The target is a bacterial deoxyuridine 5'-triphosphate nucleotidohydrolase: MQRRLIQARIVNPLLGTDAIPLPDYATGGSAALDLRACLEAPVTLAPGERLPVPTGLALNMMDPGLVAIVASRSGLSLKHGIRVAQGIGVIDADYHGEIKVLLANDGGAPYAIQPGERIAQLLFQPVVQVGLHLVGAFDTATERGEGGFGSTGRH

The starting binder is a nanobody, numbered sequentially along its chain: ELQLVESGGGLVQAGGSLTVSCAASGFTFSKRYMGWSRQAPGKERELVAMISSRGFPAYADTVEGRFTISRDNAKNTLYLQMNSLKPEDTAMYYCVALRPGRTEISLDGLFYWGQGTQVTVSG

The predicted pose of the binder on its target:
């Protein structure tokens, strides 16, 4: 499978330098690009704080069947409690603004975000838009039925 | 001084193959995002292929499956293997290298550009 080009803009001159390289895959098997903090100087994120961190990157996917997803880095979350505050960032195909990563510090100590530090991952995924056909009852029964939130799990 | 020198262009029949190359100097080749852009007569320049410093290629939809970009960091050389060529592929082909520290809106300002090599596909 070959990688496809999508349109991208550099919206901060720090991005694309040796200090803050363009996002890239780490290996041929990587699912996501590394997103880096596009900052002039370190910024401290206190425990319980949230901060939108710029990346210097903007996208135009040109395909409403494609979505970009911002996800946490497992090592940063494990070691320091730093995560994407809303769980994931959803970048719609028609969002052309700078991608900013909303980081949250769930750890117990302040964390200094360094310029060029890998703060999140950016993955691309096919997505389907739907129309809602409203009905009074569903025609098909399932084992899950109307169960939700742990209906098939344990307490 | 940064230089990008393309070669290998020429006339080829539709359905044929051609490889163009780009000799690069004056910068750290192994760390630079590189690519190929083309300009057909009367049309705007378009990026057809890019390759990351780690060697990961990406292609425009119009050339996917037919073109292969590669780099040889030991020789500071970028390649474009073009297969199954169509008359629509007729263009001046330019080697490009990302310019650091720029937020230019246009392709012309975002990259350093070579002089180009002409590829003409007949039939």
């Amino acid at each position: 499978m070959q990688r496809r080009l999508i349109q991208a803009r550099i919206v901060n001159p720090l991005l694309g330098t040796d200090a803050i390289p363009l996002p890239d895959y780490a290996t041929g098997g990587s699912a996501a690009l590394d997103l880096r903090a596009c900052l002039e100087a370190p910024v401290t994120l206190a425990p319980g704080e949230r901060l939108p961190v710029p990346t210097g990157l903007a996208l135009n996917m040109m395909d409403p069947g494609l979505v970009a997803i911002v996800a946490s880095r497992s090592g940063l979350s494990l070691k320091h409690g730093i995560r994407v505050a809303q769980g994931i960032g959803v970048i719609d195909a028609d969002y052309h603004g700078e991608i900013k990563v909303l980081l949250a510090n769930d750890g117990g100590a302040p964390y200094a975000i360094q310029p060029g530090e890998r703060i999140a991952q950016l993955l691309f995924q096919p997505v389907v838009q739907v129309g809602l056909h409203l009905v009074g009852a569903f025609d098909t029964a399932t084992e899950r039925g109307e169960g939700g939130f742990g209906s098939t799990g344990r307490h | 001084e940064l230089q990008l020198v393309e070669s290998g262009g020429g006339l080829v029949q539709a359905g044929g193959s051609l490889t163009v190359s780009c000799a690069a100097s004056g910068f750290t080749f192994s760390k630079r995002y590189m690519g190929w852009s083309r300009q057909a007569p009367g049309k705007e320049r378009e990026l057809v292929a890019m390759i990351s410093s780690r060697g990961f290629p990406a292609y425009a939809d119009t050339v996917e499956g037919r073109f292969t970009i590669s780099r040889d960091n030991a020789k500071n050389t970028l390649y474009l293997q073009m297969n199954s060529l169509k008359p629509e592929d007729t263009a001046m082909y330019y080697c490009v290298a990302l310019r650091p520290g720029r937020t230019e809106i246009s392709l012309d300002g975002l990259f350093y550009w070579g002089q180009g090599t002409q590829v003409t596909v007949s039939g």

The site consists mostly of loops near the target's N-terminus. The binder's CDR2 meets target Gln2 to Leu5 and Asp24 to Gly28, CDR1 touches Leu22, and CDR3 lies along Ile10 to Pro13. All structures and binding effects here are computed, not measured.

## Step 1: positions 33 and 58

Mutating Tyr33 to Arg and Ala58 to Asp is predicted to lower affinity, so the starting design remains the current lead. Tyr33 rests on target Leu22, and Ala58 on target Arg3 and Leu5. The variant cannot be placed reliably, perhaps because both mutations bring charge against a leucine.

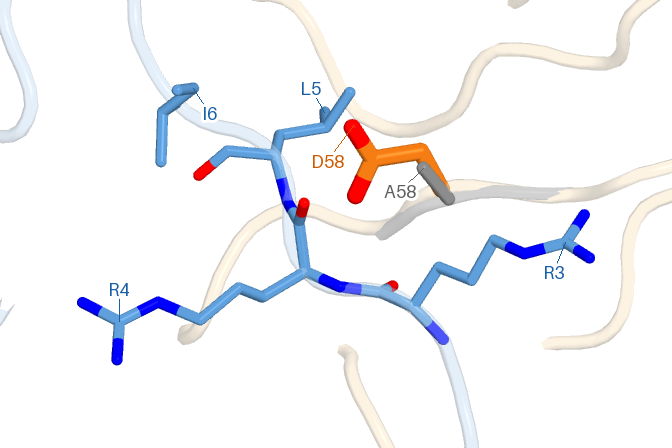
Ala58 to Asp, overlaid on the earlier pose, with the old side chain gray, the new one orange and target Arg3 to Ile6 blue. Each close-up shows one of several predicted models, with close polar atoms joined by dashes; the text goes by what most predictions agree on, which may be fewer bonds.

## Step 2: position 33

With Tyr33 to Trp, predicted affinity is far higher, and this variant becomes the current lead. The larger ring keeps the contact with target Leu22 and extends to Pro23 and Asp24. Broader coverage of this loop probably outweighs the loss of binder Pro100's contact with target Thr17.

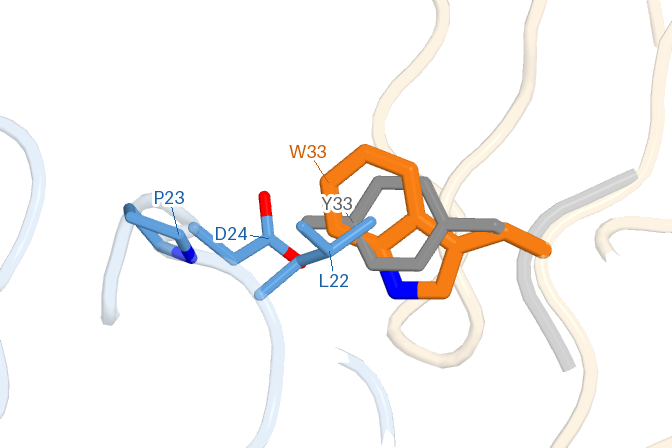
Tyr33 to Trp beside target Leu22, Pro23 and Asp24.

## Step 3: positions 56 and 105

As a result of Phe56 to Glu and Ile105 to Tyr, modelled affinity drops sharply. In the lead, Phe56 lies against target Arg3 and Tyr25 to Gly28, while Ile105 only grazes target Arg9. No dependable pose emerges. Trading a well-packed ring for a carboxylate is the likelier cause, though the mutations are not separated.

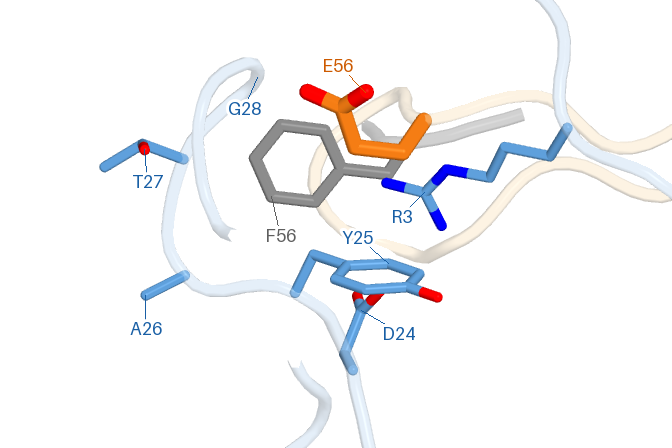
Phe56 to Glu with target Arg3 and Asp24 to Gly28.

## Step 4: positions 103 and 105

Should the binder carry Thr103 to Leu and Ile105 to Arg, its affinity is expected to rise. Both join the lead. Leucine covers target Ile10 to Pro13 just as threonine does, Arg105 sits near the similarly positive target Arg9, and binder Gly65 loses a backbone hydrogen bond to target Gln2. These contacts do not explain the gain.

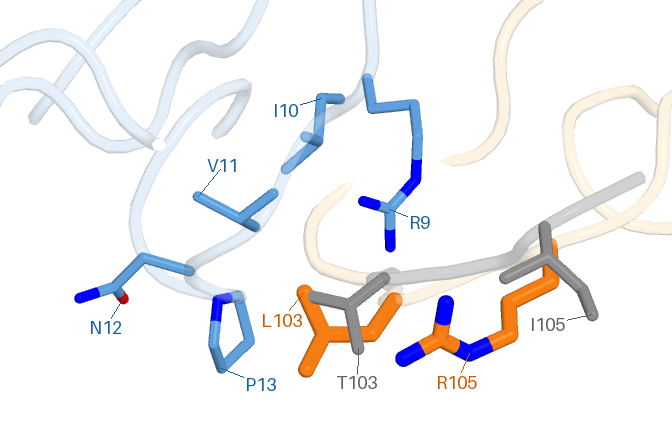
Thr103 to Leu and Ile105 to Arg along target Arg9 to Pro13.

## Step 5: positions 103 and 105

Relative to the current lead, Leu103 to Met with Arg105 to Asp makes a poorer predicted binder. Asp105 replaces the like-charge pairing with a salt bridge to target Arg9, but Met103 loses target Ile10 while keeping Val11 to Pro13. A salt bridge may gain little if water already solvates both charges well.

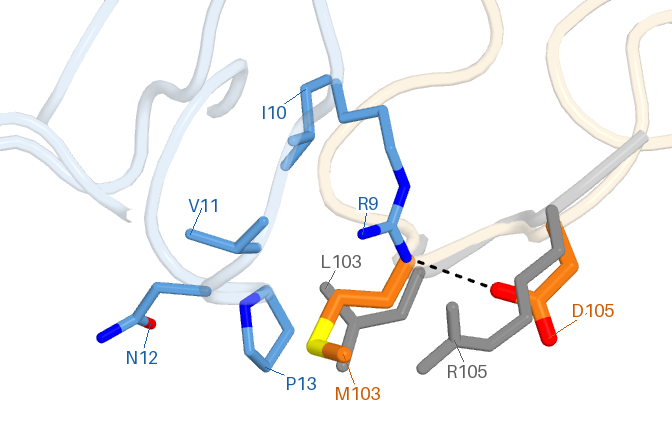
Leu103 to Met and Arg105 to Asp along target Arg9 to Pro13.

## Step 6: positions 56 and 103

For Phe56 to Val with Leu103 to Gly, the prediction is greatly weakened binding, with no trustworthy pose. Valine is probably too short to span target Arg3 and Tyr25 to Gly28 as the ring does, and glycine has no side chain to lay on Ile10 to Pro13.

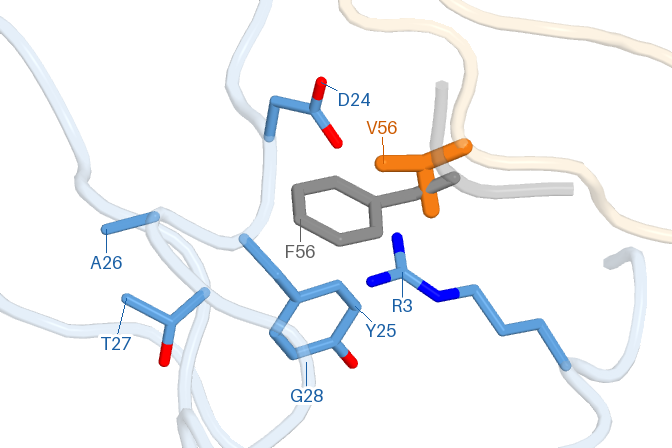
Phe56 to Val with target Arg3 and Asp24 to Gly28.

## Step 7: positions 56 and 102

Phe56 to Leu with Arg102 to Leu is predicted to be strongly affinity-lowering. Leu56 keeps target Arg3 and Tyr25 but gives up Ala26 to Gly28, whereas position 102 is peripheral before and after. Binder Arg54 also loses a hydrogen bond to target Ala26, and binder Leu103 loses target Ile10. Hydrophobicity alone seems insufficient at position 56.

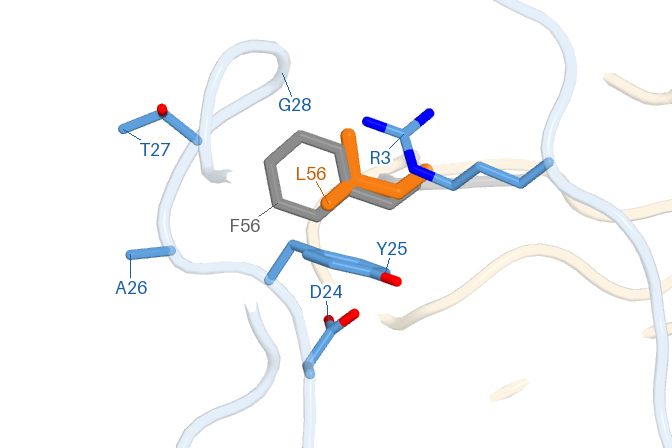
Phe56 to Leu with target Arg3 and Asp24 to Gly28.

## Step 8: positions 54 and 59

With Arg54 to Tyr and Tyr59 to Glu, computed affinity is far lower than the lead's. Arg54 touches target Asp24 and hydrogen-bonds to the backbone of Tyr25 and Ala26. Tyr59 rests on target Gln2 and pairs backbone to backbone with Arg3 and Leu5. Either mutation could unsettle this network, but the variant's pose is too uncertain to tell.

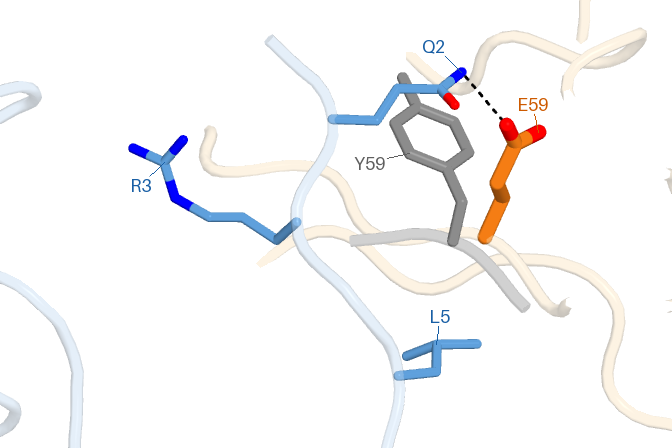
Tyr59 to Glu beside target Gln2, Arg3 and Leu5.

## Step 9: positions 56 and 103

As a result of Phe56 to Tyr and Leu103 to Gly, predicted affinity falls steeply, and no reliable complex is modelled. The added hydroxyl may crowd the target's Tyr25 to Gly28 loop, but removing the side chain facing Ile10 to Pro13 could equally be responsible.

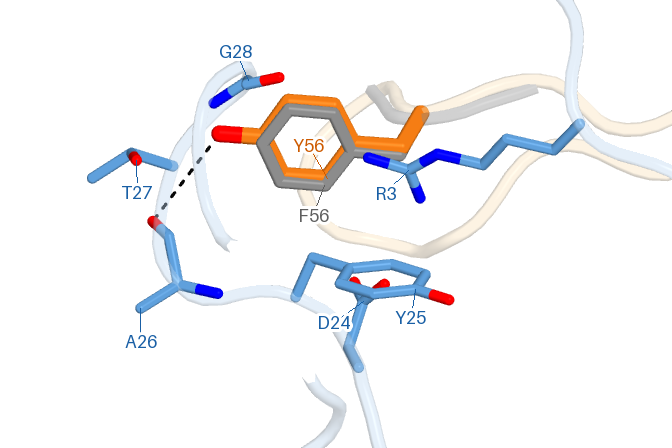
Phe56 to Tyr with target Arg3 and Asp24 to Gly28.

## Step 10: position 103

Should the binder carry Leu103 to Thr, its affinity is expected to hold about steady. The lead keeps leucine. Both branched side chains cover target Ile10 to Pro13, and their near equivalence suggests that the gain in step 4 owes more to Arg105.

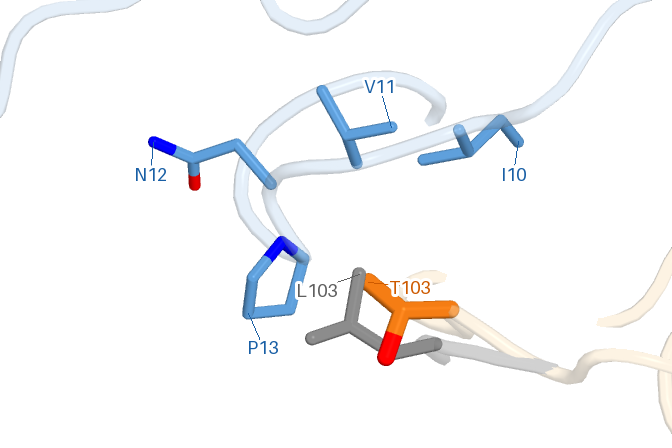
Leu103 to Thr against target Ile10 to Pro13.

## Step 11: positions 56 and 58

Relative to the current lead, Phe56 to Leu with Ala58 to Tyr gives a poorer modelled binder. Leu56 loses target Ala26 and Gly28. Tyr58 retains target Arg3 and Leu5, adds Tyr25 and hydrogen-bonds to Asp24, while binder Pro57 gains a backbone hydrogen bond to Arg3. However, binder Trp33, Leu98 and Leu103 lose target Pro23, Leu22 and Ile10 respectively, so the local gains may cost fit elsewhere.

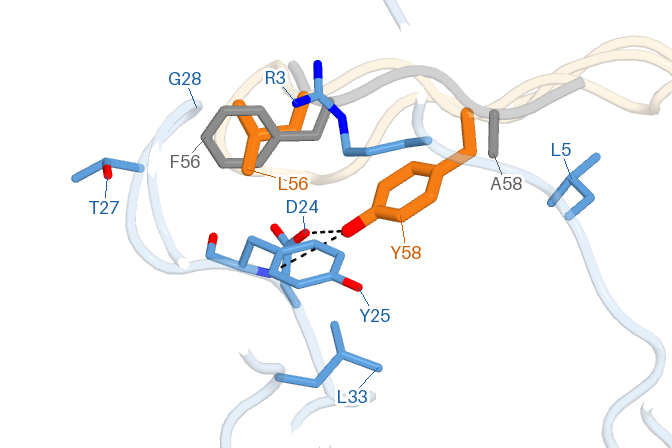
Phe56 to Leu and Ala58 to Tyr among target Arg3, Leu5, Asp24, Tyr25, Thr27 and Gly28.

## Step 12: positions 57 and 101

For Pro57 to Tyr with Gly101 to Tyr, binding is predicted to weaken greatly, and the pose is unresolved. Pro57 only brushes target Arg3, as Gly101 does target Pro13, Gly16 and Thr17. Rigid proline and flexible glycine may help shape their loops, or tyrosine may simply lack room.

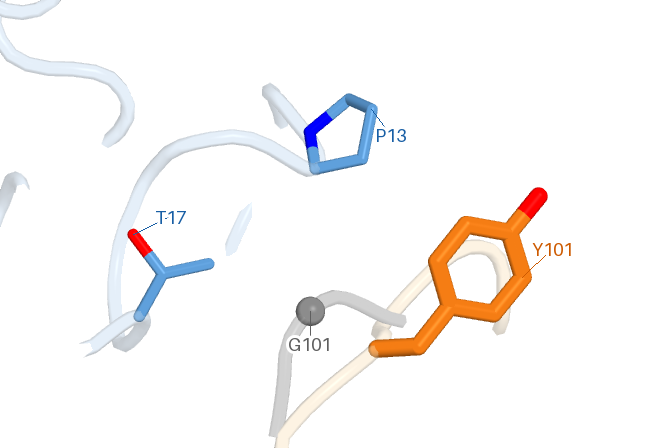
Gly101 to Tyr near target Pro13 and Thr17.

## Step 13: positions 53 and 108

Ser53 to Thr with Asp108 to Leu is predicted to be affinity-enhancing, and both enter the lead. Neither original residue touches the target consistently. Thr53 just reaches target Asp24 and Leu108 makes no lasting contact, so the interface offers no clear explanation.

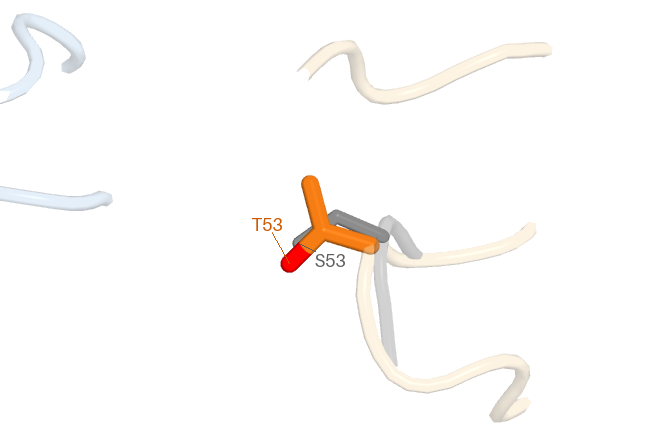
Ser53 to Thr, with no target residue near enough to draw.

## Step 14: positions 33 and 104

With Trp33 to Tyr and Glu104 to Tyr, predicted affinity is lower than the lead's. Tyr33 keeps target Leu22 and hydrogen-bonds to its backbone but loses Asp24, and binder Leu47 loses target Leu5. Position 104 has no steady contact either way, so the smaller ring is the likelier cause, consistent with step 2.

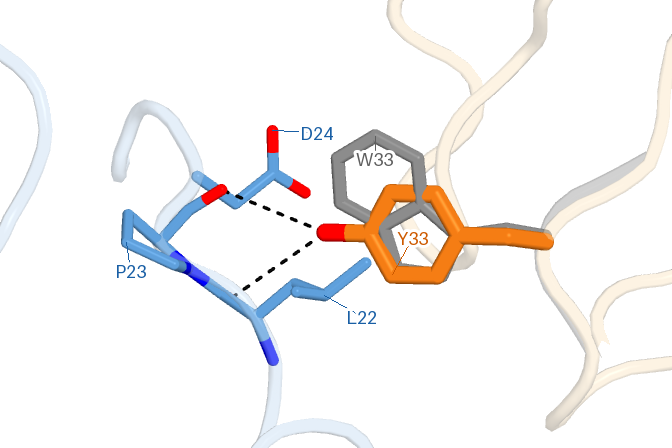
Trp33 to Tyr beside target Leu22, Pro23 and Asp24.

## Step 15: position 58

As a result of Ala58 to Met, computed affinity decreases sharply, leaving no credible pose. Alanine's methyl group sits against target Arg3 and Leu5, the residues whose backbone pairs with binder Tyr59. A longer side chain may push the two chains apart.

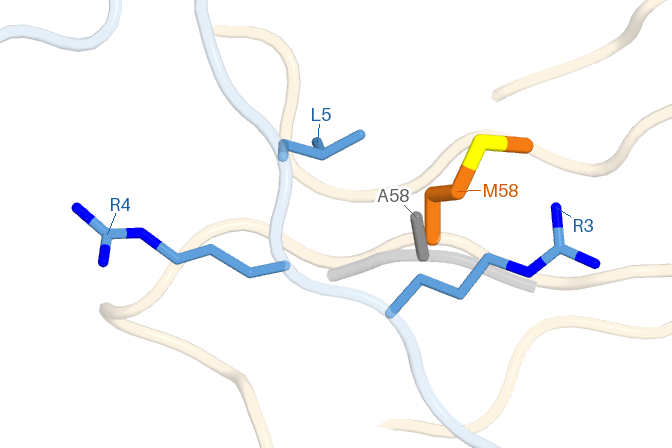
Ala58 to Met beside target Arg3, Arg4 and Leu5.

## The resulting design

The best design carries Tyr33 to Trp, Ser53 to Thr, Thr103 to Leu, Ile105 to Arg and Asp108 to Leu: ELQLVESGGGLVQAGGSLTVSCAASGFTFSKRWMGWSRQAPGKERELVAMISTRGFPAYADTVEGRFTISRDNAKNTLYLQMNSLKPEDTAMYYCVALRPGRLERSLLGLFYWGQGTQVTVSG

It is predicted to bind far better than the start, with moderate confidence in the modelled interface.

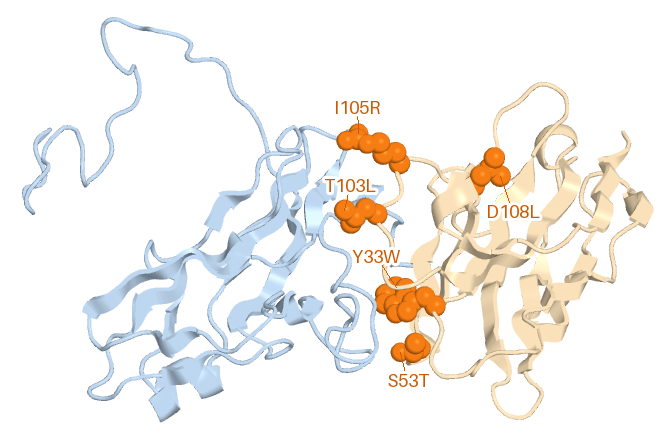
The final complex, with the target pale blue, the binder pale orange and side chains that differ from the start as orange spheres.

## What this target wants

The predictions favor broad aromatic rings along the target's Leu22 to Gly28 loop: Trp at binder position 33, the clearest single gain, and Phe at 56. Every replacement of Phe56 fares worse, though always alongside another mutation.

They also favor a small Ala58 beside Tyr59's backbone pairing, with binder Ser52 and Arg54 supplying hydrogen bonds to target Asp24 and Tyr25. In CDR3, either Leu or Thr at 103 suits target Ile10 to Pro13. Binder Arg105 and the Thr53 and Leu108 pair are favored for reasons the contacts leave open.

The predictions argue against bulk at 58 and, less directly, against glycine at 103, new charges at packed positions, and tyrosines replacing Pro57 and Gly101 together. New salt bridges or hydrogen bonds do not raise predicted affinity in the variants that also give up packing.